# Shaping a minibinder for a YHS domain-containing protein

A glutamate heads a run of three acidic residues on a loop of our target, a YHS domain-containing protein from an Opitutae bacterium. What should a binder offer that loop and the surface around it? Every structure here, and every verdict on whether binding rises, falls or holds, comes from computation rather than measurement.

Target sequence: MNKFYYLFLILPFFNAFSAEKQILCPIFVEDEIDEEEVVEYKGFKVFMCCGTCVKEWNKNPDYYAKVAQSMKTVPQISKVDLSSVKLMFQRFCPLRNDRVVHPGSPSVTFKGHKIYFFKESDIKRKWTKDPESYFKKAREAGLLPQFDKK

Starting binder, 86 residues: DILKKKIRKLVKKLSKKGKGKNPKVKRYIEQAEKILSKPSLTSDDLAKILIILVKITKMLDPKKNKTLRSSIRPIIRQIRQRLLAN

Predicted complex (target, then binder):
Amino acid sequence: MNKFYYLFLILPFFNAFSAEKQILCPIFVEDEIDEEEVVEYKGFKVFMCCGTCVKEWNKNPDYYAKVAQSMKTVPQISKVDLSSVKLMFQRFCPLRNDRVVHPGSPSVTFKGHKIYFFKESDIKRKWTKDPESYFKKAREAGLLPQFDKK
Amino acid sequence: DILKKKIRKLVKKLSKKGKGKNPKVKRYIEQAEKILSKPSLTSDDLAKILIILVKITKMLDPKKNKTLRSSIRPIIRQIRQRLLAN
């Protein structure tokens, strides 16, 4: 290869080596993908860890895509124009803090703000049994930034 | 950078706790150390470190490493929050 090809290959190789392959689920962000759990999104294949996340993605694809873009979870969609998508201040469930939430997720109103949960049953079975304790823990973990804005 | 310092302390702890004896974990620790040697970390660097820490956590027996895993997870969360911040 000539000098021009070496420079060209080196530049894409550095970028490709760092971020070209999807490893983690964009919704269960600590779980590795399963190649059989796939959605089509704007001409790209996007992979999930499980069927639950496939169903969840389809509830709000643009929102989840924007989150994934910000976290660099799904490199194949890095150039999709999602500038019109607005993200909530709260990105993760306070009880399942590795799970992304969106404006349609189950929620409660607490101390003047909505708090979003990944799983509705967790509201009744966990949150409502000790909301102050869960609230304190979630704020200390930085999971409820809507309470930190002015 | 406070987060970089926290990540470096965690990676040093992983190395000292004998996690460097597992060849797969040792290679991930070395990859993280190489990234952390940069003067500043880009968002791409943080995403790579996130993946490394998730993979190390999955390799640690949850019953034998409860305390160590509990020290990794807050760092993973802080990296995610940094990546999602404006």

The binder meets the target through helices 3 and 4. Each mutant is compared with the working design, the best so far, and all replacements are in the binder.

## 1. I51D, I76V and L83Y

I51, on helix 3, packs against target I23 and L24. On helix 4, I76 touches target E30 and L83 touches target M71. Do these replacements impair binding? Yes, predicted binding is badly impaired, and no reliable pose emerges. Putting a charge against two hydrophobic side chains is probably costly, though any of the three could be responsible.

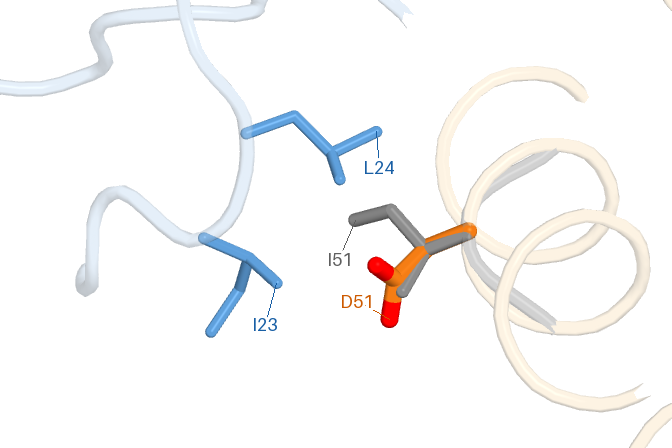
I51D laid onto the earlier pose beside I23 and L24, with the old side chain gray, the new one orange and target residues blue. The close-ups each come from a single predicted structure, whose polar contacts are dashed; the text follows the consensus of the predictions, so the two can differ.

## 2. I51T, K58V, Q81E and L83Q

Positions 51 and 83 change again. K58 pairs with target D31 and hydrogen-bonds to the E30 backbone, while Q81 bonds to the backbone of target A141 and G142. How well does this mutant bind? Probably far less well, with no dependable placement. Two hydrophobic contacts turn polar and a charge partner disappears, and we cannot separate the effects.

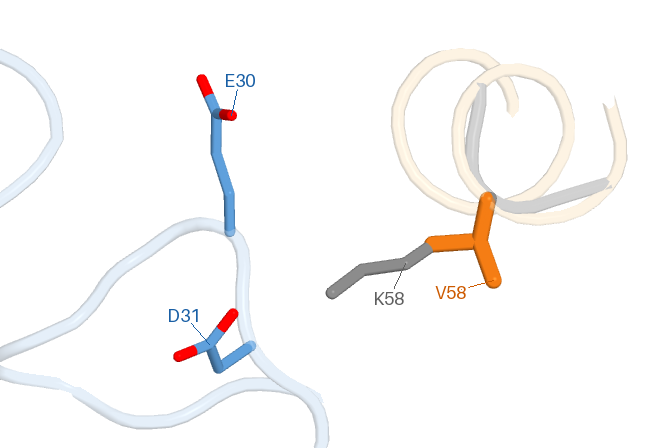
K58V laid onto the earlier pose, with target E30 and D31.

## 3. S43H, R77K and L83K

S43 rests against target K72, R77 against target N97, and L83 against target M71. Is affinity left intact? No, predicted affinity drops steeply and the pose is again uncertain. All three mutants so far put a polar group at 83, which suggests, without proving, that M71 needs a nonpolar neighbour.

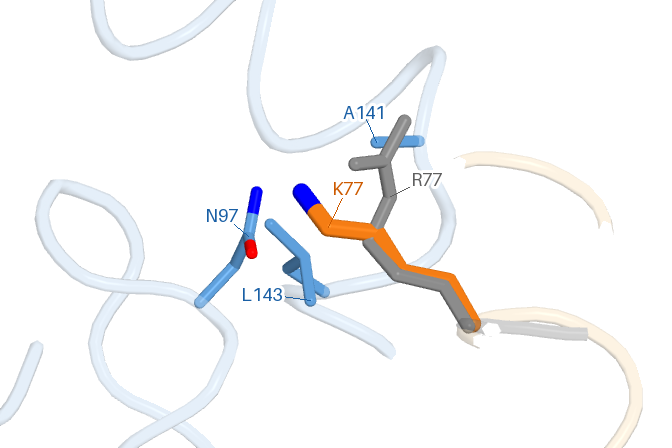
R77K laid onto the earlier pose, with target N97, A141 and L143.

## 4. L50N

L50, on helix 3, has no lasting contact with the target. Is binding better with asparagine here, or not? Much better, the prediction says, and N50 enters the working design. It only grazes target L24, while binder R80 gains packing against target M71. The helices may settle differently, but these contacts hardly explain so large a gain.

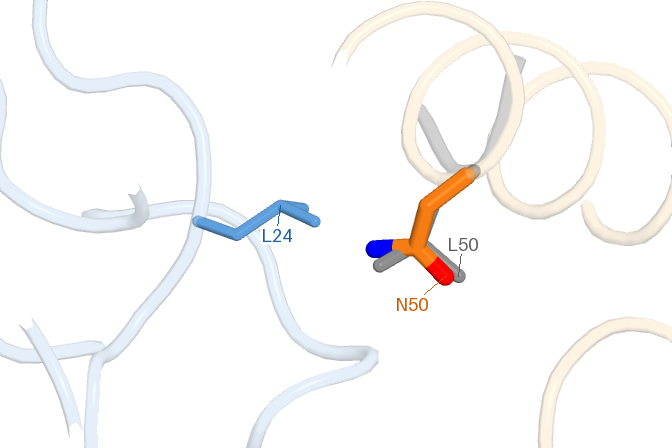
L50N beside target L24.

## 5. S43A, R73G and R77F

S43 touches target K72. On helix 4, R73 forms a salt bridge with target E30 and R77 lies against target N97. Do these replacements impair binding? No, predicted binding improves, and all three stay. A43 still touches K72, G73 gives up the bridge, and F77 packs against target F92, G142 and L143. An aromatic ring covering that hydrophobic patch is a plausible source of the gain, though it is not tested alone.

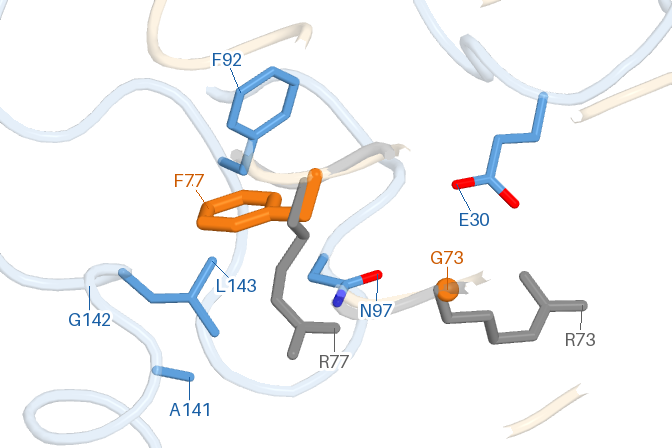
R77F and R73G, with target E30, F92, N97, G142 and L143.

## 6. K13E, N22H and V54A

K13, on helix 1, and N22, in a loop, hold no contact with the target. V54 packs against target L24 and E30. How well does the binder bind now? Probably far less well, and it has no trustworthy pose. Alanine may leave a gap over L24, or the distant replacements may disturb the binder itself.

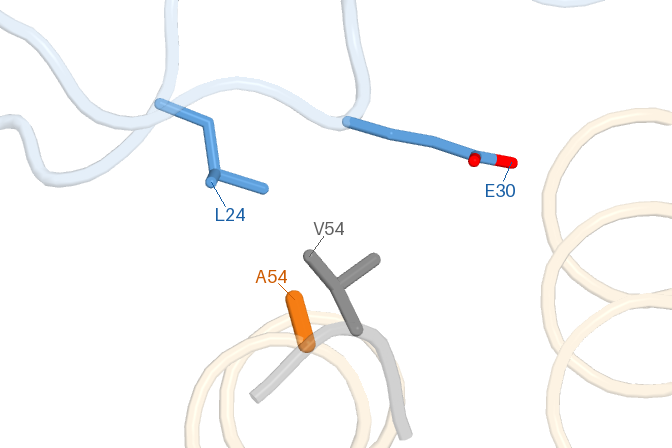
V54A with target L24 and E30.

## 7. K55R and T57K

Both sit on helix 3, where K55 pairs with target E32 and T57 has no regular partner. Is affinity left intact? It actually increases in the prediction, so both join the working design. R55 keeps the E32 bridge and K57 forms one with target E30. Another positive charge facing the acidic loop likely helps, perhaps standing in for the departed R73.

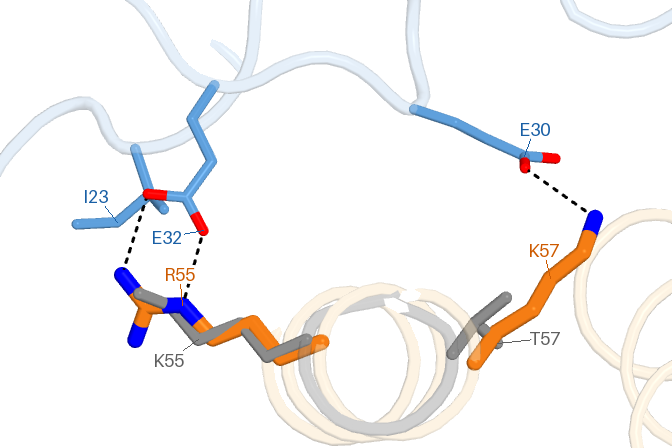
K55R and T57K, with target I23, E30 and E32.

## 8. R55H

R55 is salt-bridged to target E32. Is binding better with histidine, or not? Not better; it is predicted to be about the same, and R55 stays. H55 hydrogen-bonds to E32, so a polar partner seems sufficient here even without a full charge.

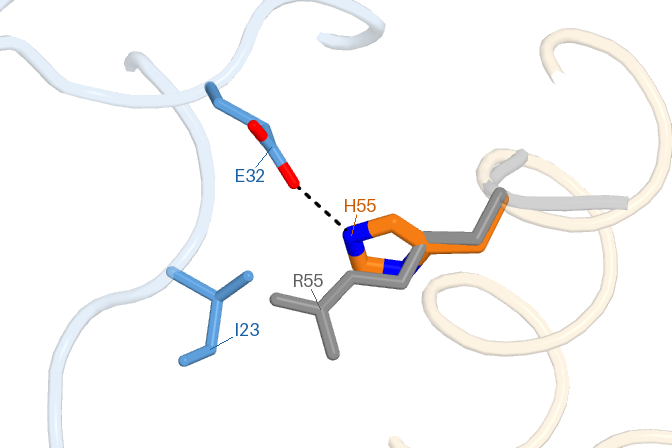
R55H with target I23 and E32.

## 9. A47L, I76Q, F77Y and R80Q

A47 brushes target M71 and K72, I76 touches target E30, and F77 covers the target's F92 patch. R80 packs against target V29, M71 and F92, pairs with E30 and bonds to the N97 backbone. Do these replacements impair binding? Yes, severely, by prediction.

L47 packs against K72, Q76 only skims E30, and Y77 adds a bond to the G142 backbone. Q80 retains just M71 and F92, and binder K58 loses its bond to the E30 backbone. The loss of arginine's reach and charge is the leading suspect.

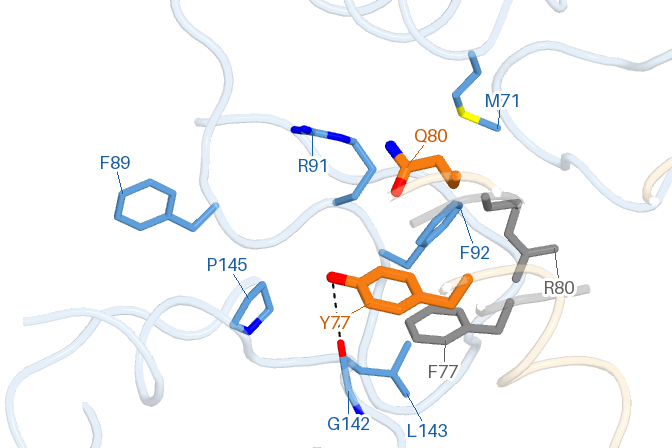
F77Y and R80Q, with target M71, F92, G142 and L143.

## 10. E30D, I52L, Q81E and N86Q

The binder's own E30, on helix 2, makes no sustained target contact, nor do I52 and N86. Q81 now only brushes target R91, F92 and G142. How well does this mutant bind? Probably better than before, and all four replacements carry forward. E81 lightly touches R91 and F92, and the others remain unengaged. An acid near R91 may be favorable, but no new contact explains the gain.

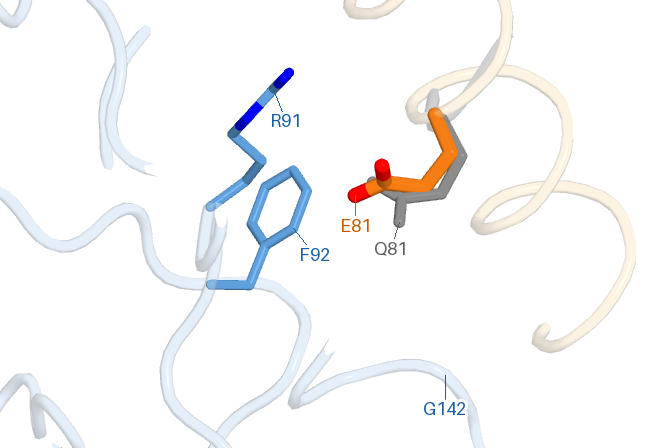
Q81E with target R91, F92 and G142.

## 11. R80M, E81Q and L84Y

R80 links target E30 and N97 with the hydrophobic surface, and E81 lies near target R91. L84 packs against target V67, M71, R91 and F92, with a backbone hydrogen bond to R91. Is affinity left intact? No, predicted affinity falls sharply.

Q81 bonds to the G142 backbone, and Y84 reaches target L87 and bonds to M88 and R91, while leaving F92. M80 keeps only V29 and F92. Methionine can mimic arginine's nonpolar stem but not its charged tip, which may be the larger loss.

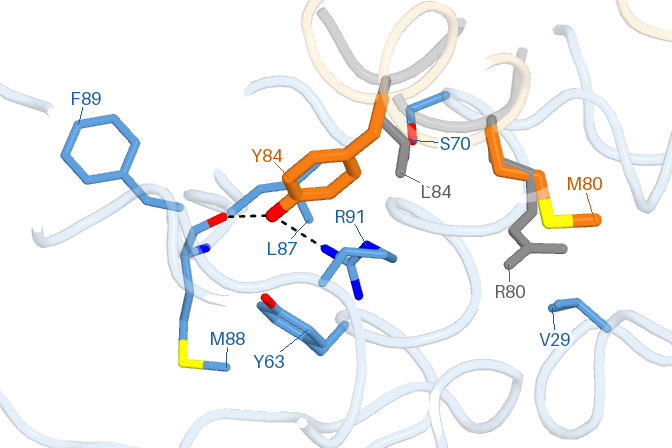
L84Y and R80M, with target V29, L87, M88 and R91.

## 12. E81H

E81 makes only glancing contact with target R91 and F92. Is binding better with histidine, or not? It is predicted to be worse. H81 holds no contact at all. Because this replacement comes alone, it shows a preference for glutamate over histidine, probably through attraction to R91.

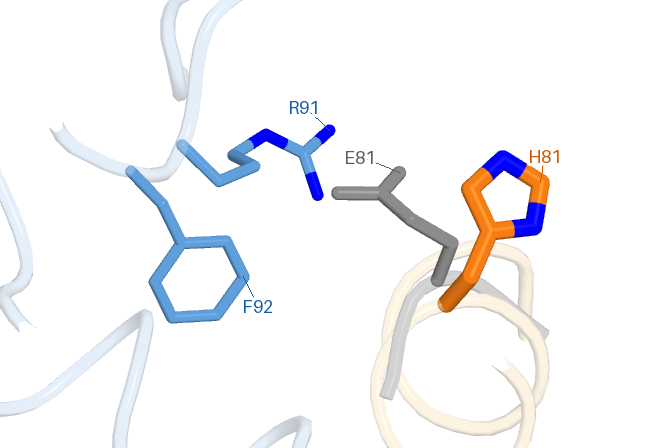
E81H with target R91 and F92.

## 13. D44E, I76P, F77Y and L84M

D44 pairs with target K72, I76 grazes target E30, and F77 and L84 both touch target F92 and its surroundings. Do these replacements impair binding? Yes, modelled binding weakens. E44 keeps its bridge, Y77 bonds to the G142 backbone and M84 adds target S70. However, M84 lacks the backbone bond to R91, and binder V54 leaves target L24. Proline at 76 may distort helix 4.

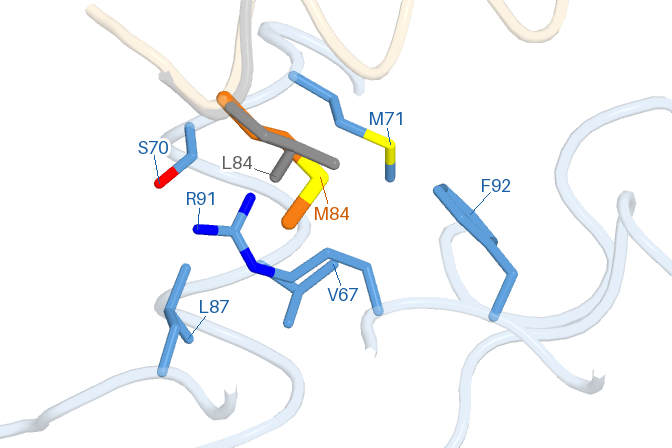
L84M with target V67, S70, M71, R91 and F92.

## 14. K48D and R80I

K48, on helix 3, just reaches target E20, while R80 spans target V29, E30, M71, F92 and N97. How well does this mutant bind? Probably far less well, and in a different pose. D48 now meets target F17, S18 and A19, and I80 lies against M71 and K72. Losing the arginine may free the binder to shift, though an acid near E20 could contribute.

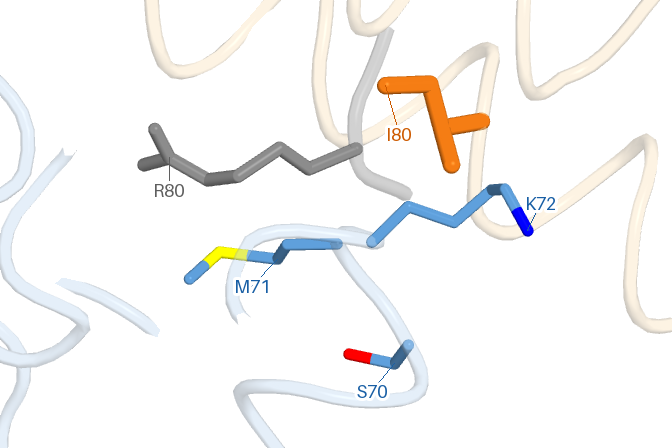
R80I with the old binder laid onto the new pose, beside target S70, M71 and K72.

## 15. I51F and A85K

I51 packs against target I23 and L24, and A85, on helix 4, brushes target R91. Is affinity left intact? No, predicted affinity drops. Both new residues keep the same partners, so the contacts do not show why. The ring may fit less snugly, or K85 may repel R91.

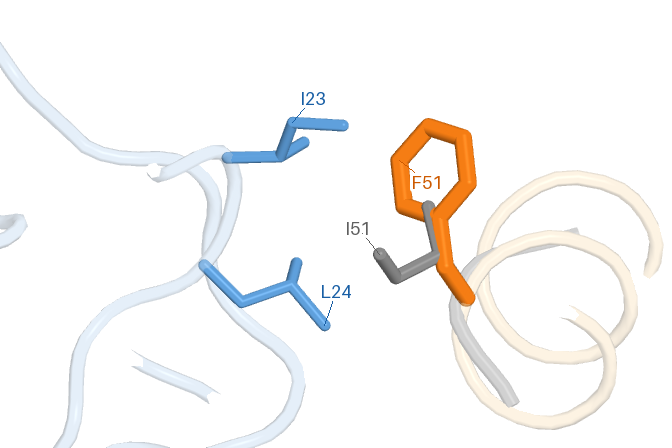
I51F with target I23 and L24.

## 16. L84I

L84 nestles among target V67, M71, R91 and F92. Is binding better with its isomer, or not? Not better; it is essentially unchanged in the prediction, and leucine stays. I84 trades V67 for S70 and loses the backbone bond to R91, while binder E81 gains a salt bridge to R91. An aliphatic side chain of the same size seems to serve about as well.

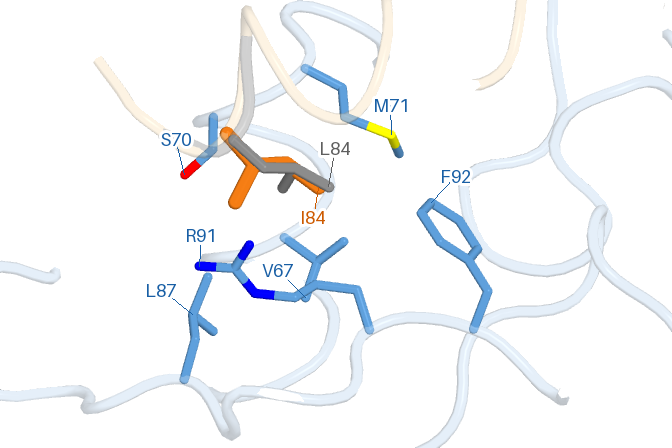
L84I with target V67, S70, M71, R91 and F92.

## 17. K58N

K58 forms a salt bridge with target D31. Does asparagine impair binding? No, predicted binding is left about intact, and the working design keeps K58. N58 hydrogen-bonds to the target's E30 backbone instead. As at 55, another polar contact apparently compensates for the bridge.

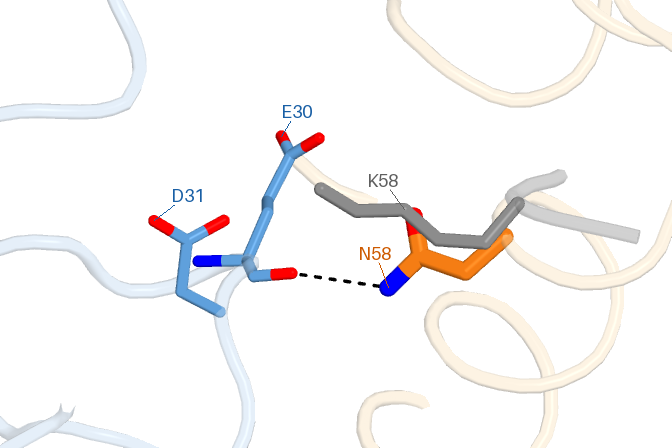
K58N with target E30 and D31.

## 18. R55Q, L83M and L84F

R55 pairs with target E32, and both leucines pack against target M71, with L84 also bonding to R91. How well does this mutant bind? Probably less well than before. Q55 scarcely reaches E32, M83 adds target K72, and F84 adds S70 and L87 but loses the R91 backbone bond. Wider contact need not mean better fit, although the weakened link to E32 could also be the cause.

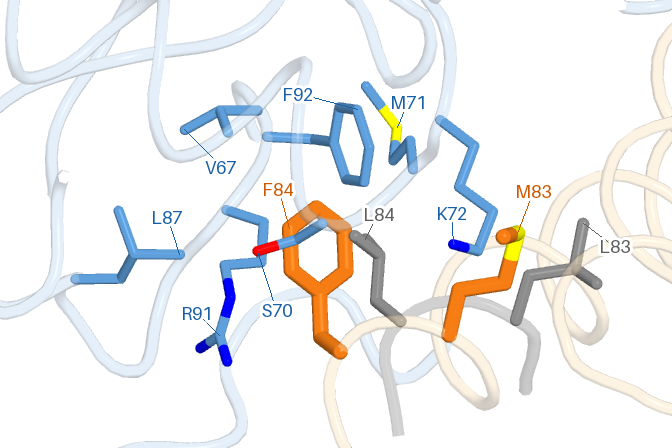
L84F and L83M, with target S70, M71, K72, L87 and R91.

## 19. E81K and L84F

E81 lies close to target R91, and L84 both packs against it and bonds to it. Is affinity left intact? No, computed affinity drops. K81 merely grazes target G142, while F84 adds S70 and again lacks the backbone bond. Reversing the charge near R91 fits the result of mutant 12, but the ring may share the blame.

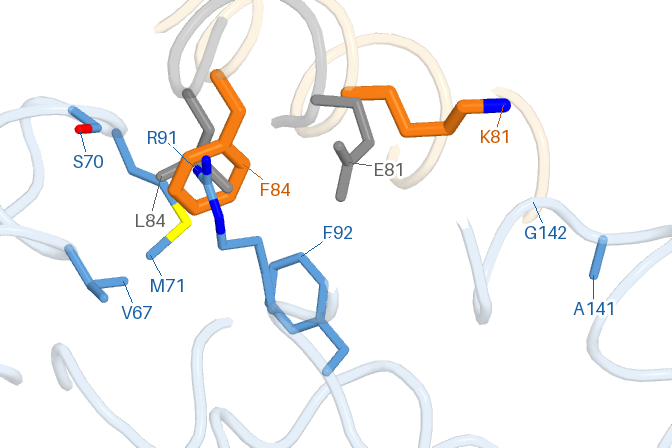
L84F and E81K, with target S70, M71, R91, F92 and G142.

## What does this target want from a binder?

The best design is mutant 10, predicted to bind far better than the start and with a confidently modelled interface. It carries E30D, S43A, L50N, I52L, K55R, T57K, R73G, R77F, Q81E and N86Q.

Final sequence: DILKKKIRKLVKKLSKKGKGKNPKVKRYIDQAEKILSKPSLTADDLAKINILLVRIKKMLDPKKNKTLRSSIGPIIFQIRERLLAQ

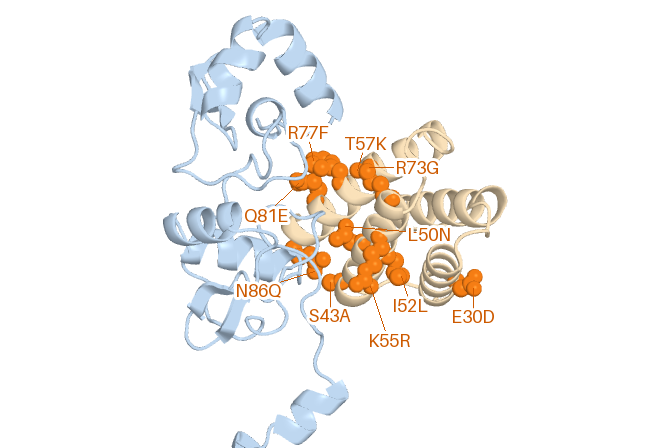
The final complex, with the target pale blue, the binder pale orange and side chains that differ from the start as orange spheres.

On helix 3, the predictions favor aliphatic I51 and V54 over the target's I23 and L24, with basic residues at 55, 57 and 58 facing its acidic E30, D31 and E32. Histidine at 55 or asparagine at 58 does about as well. Small A43 and A47 and acidic D44 meet target K72. Asparagine at 50 gives a large predicted gain for reasons that remain unclear.

On helix 4, they favor F77 on target F92 and L143, L83 on target M71, leucine or isoleucine at 84, and glutamate at 81 near target R91. R80 appears central, combining hydrophobic packing with a salt bridge to target E30 and a bond to the N97 backbone.

The predictions argue against replacing R80, putting polar groups at 51 or 83, shrinking V54, placing aromatic rings at 51 or 84, and using histidine or lysine at 81. Apart from E81H, these warnings come from mutants with several replacements, so they describe trends rather than isolated effects.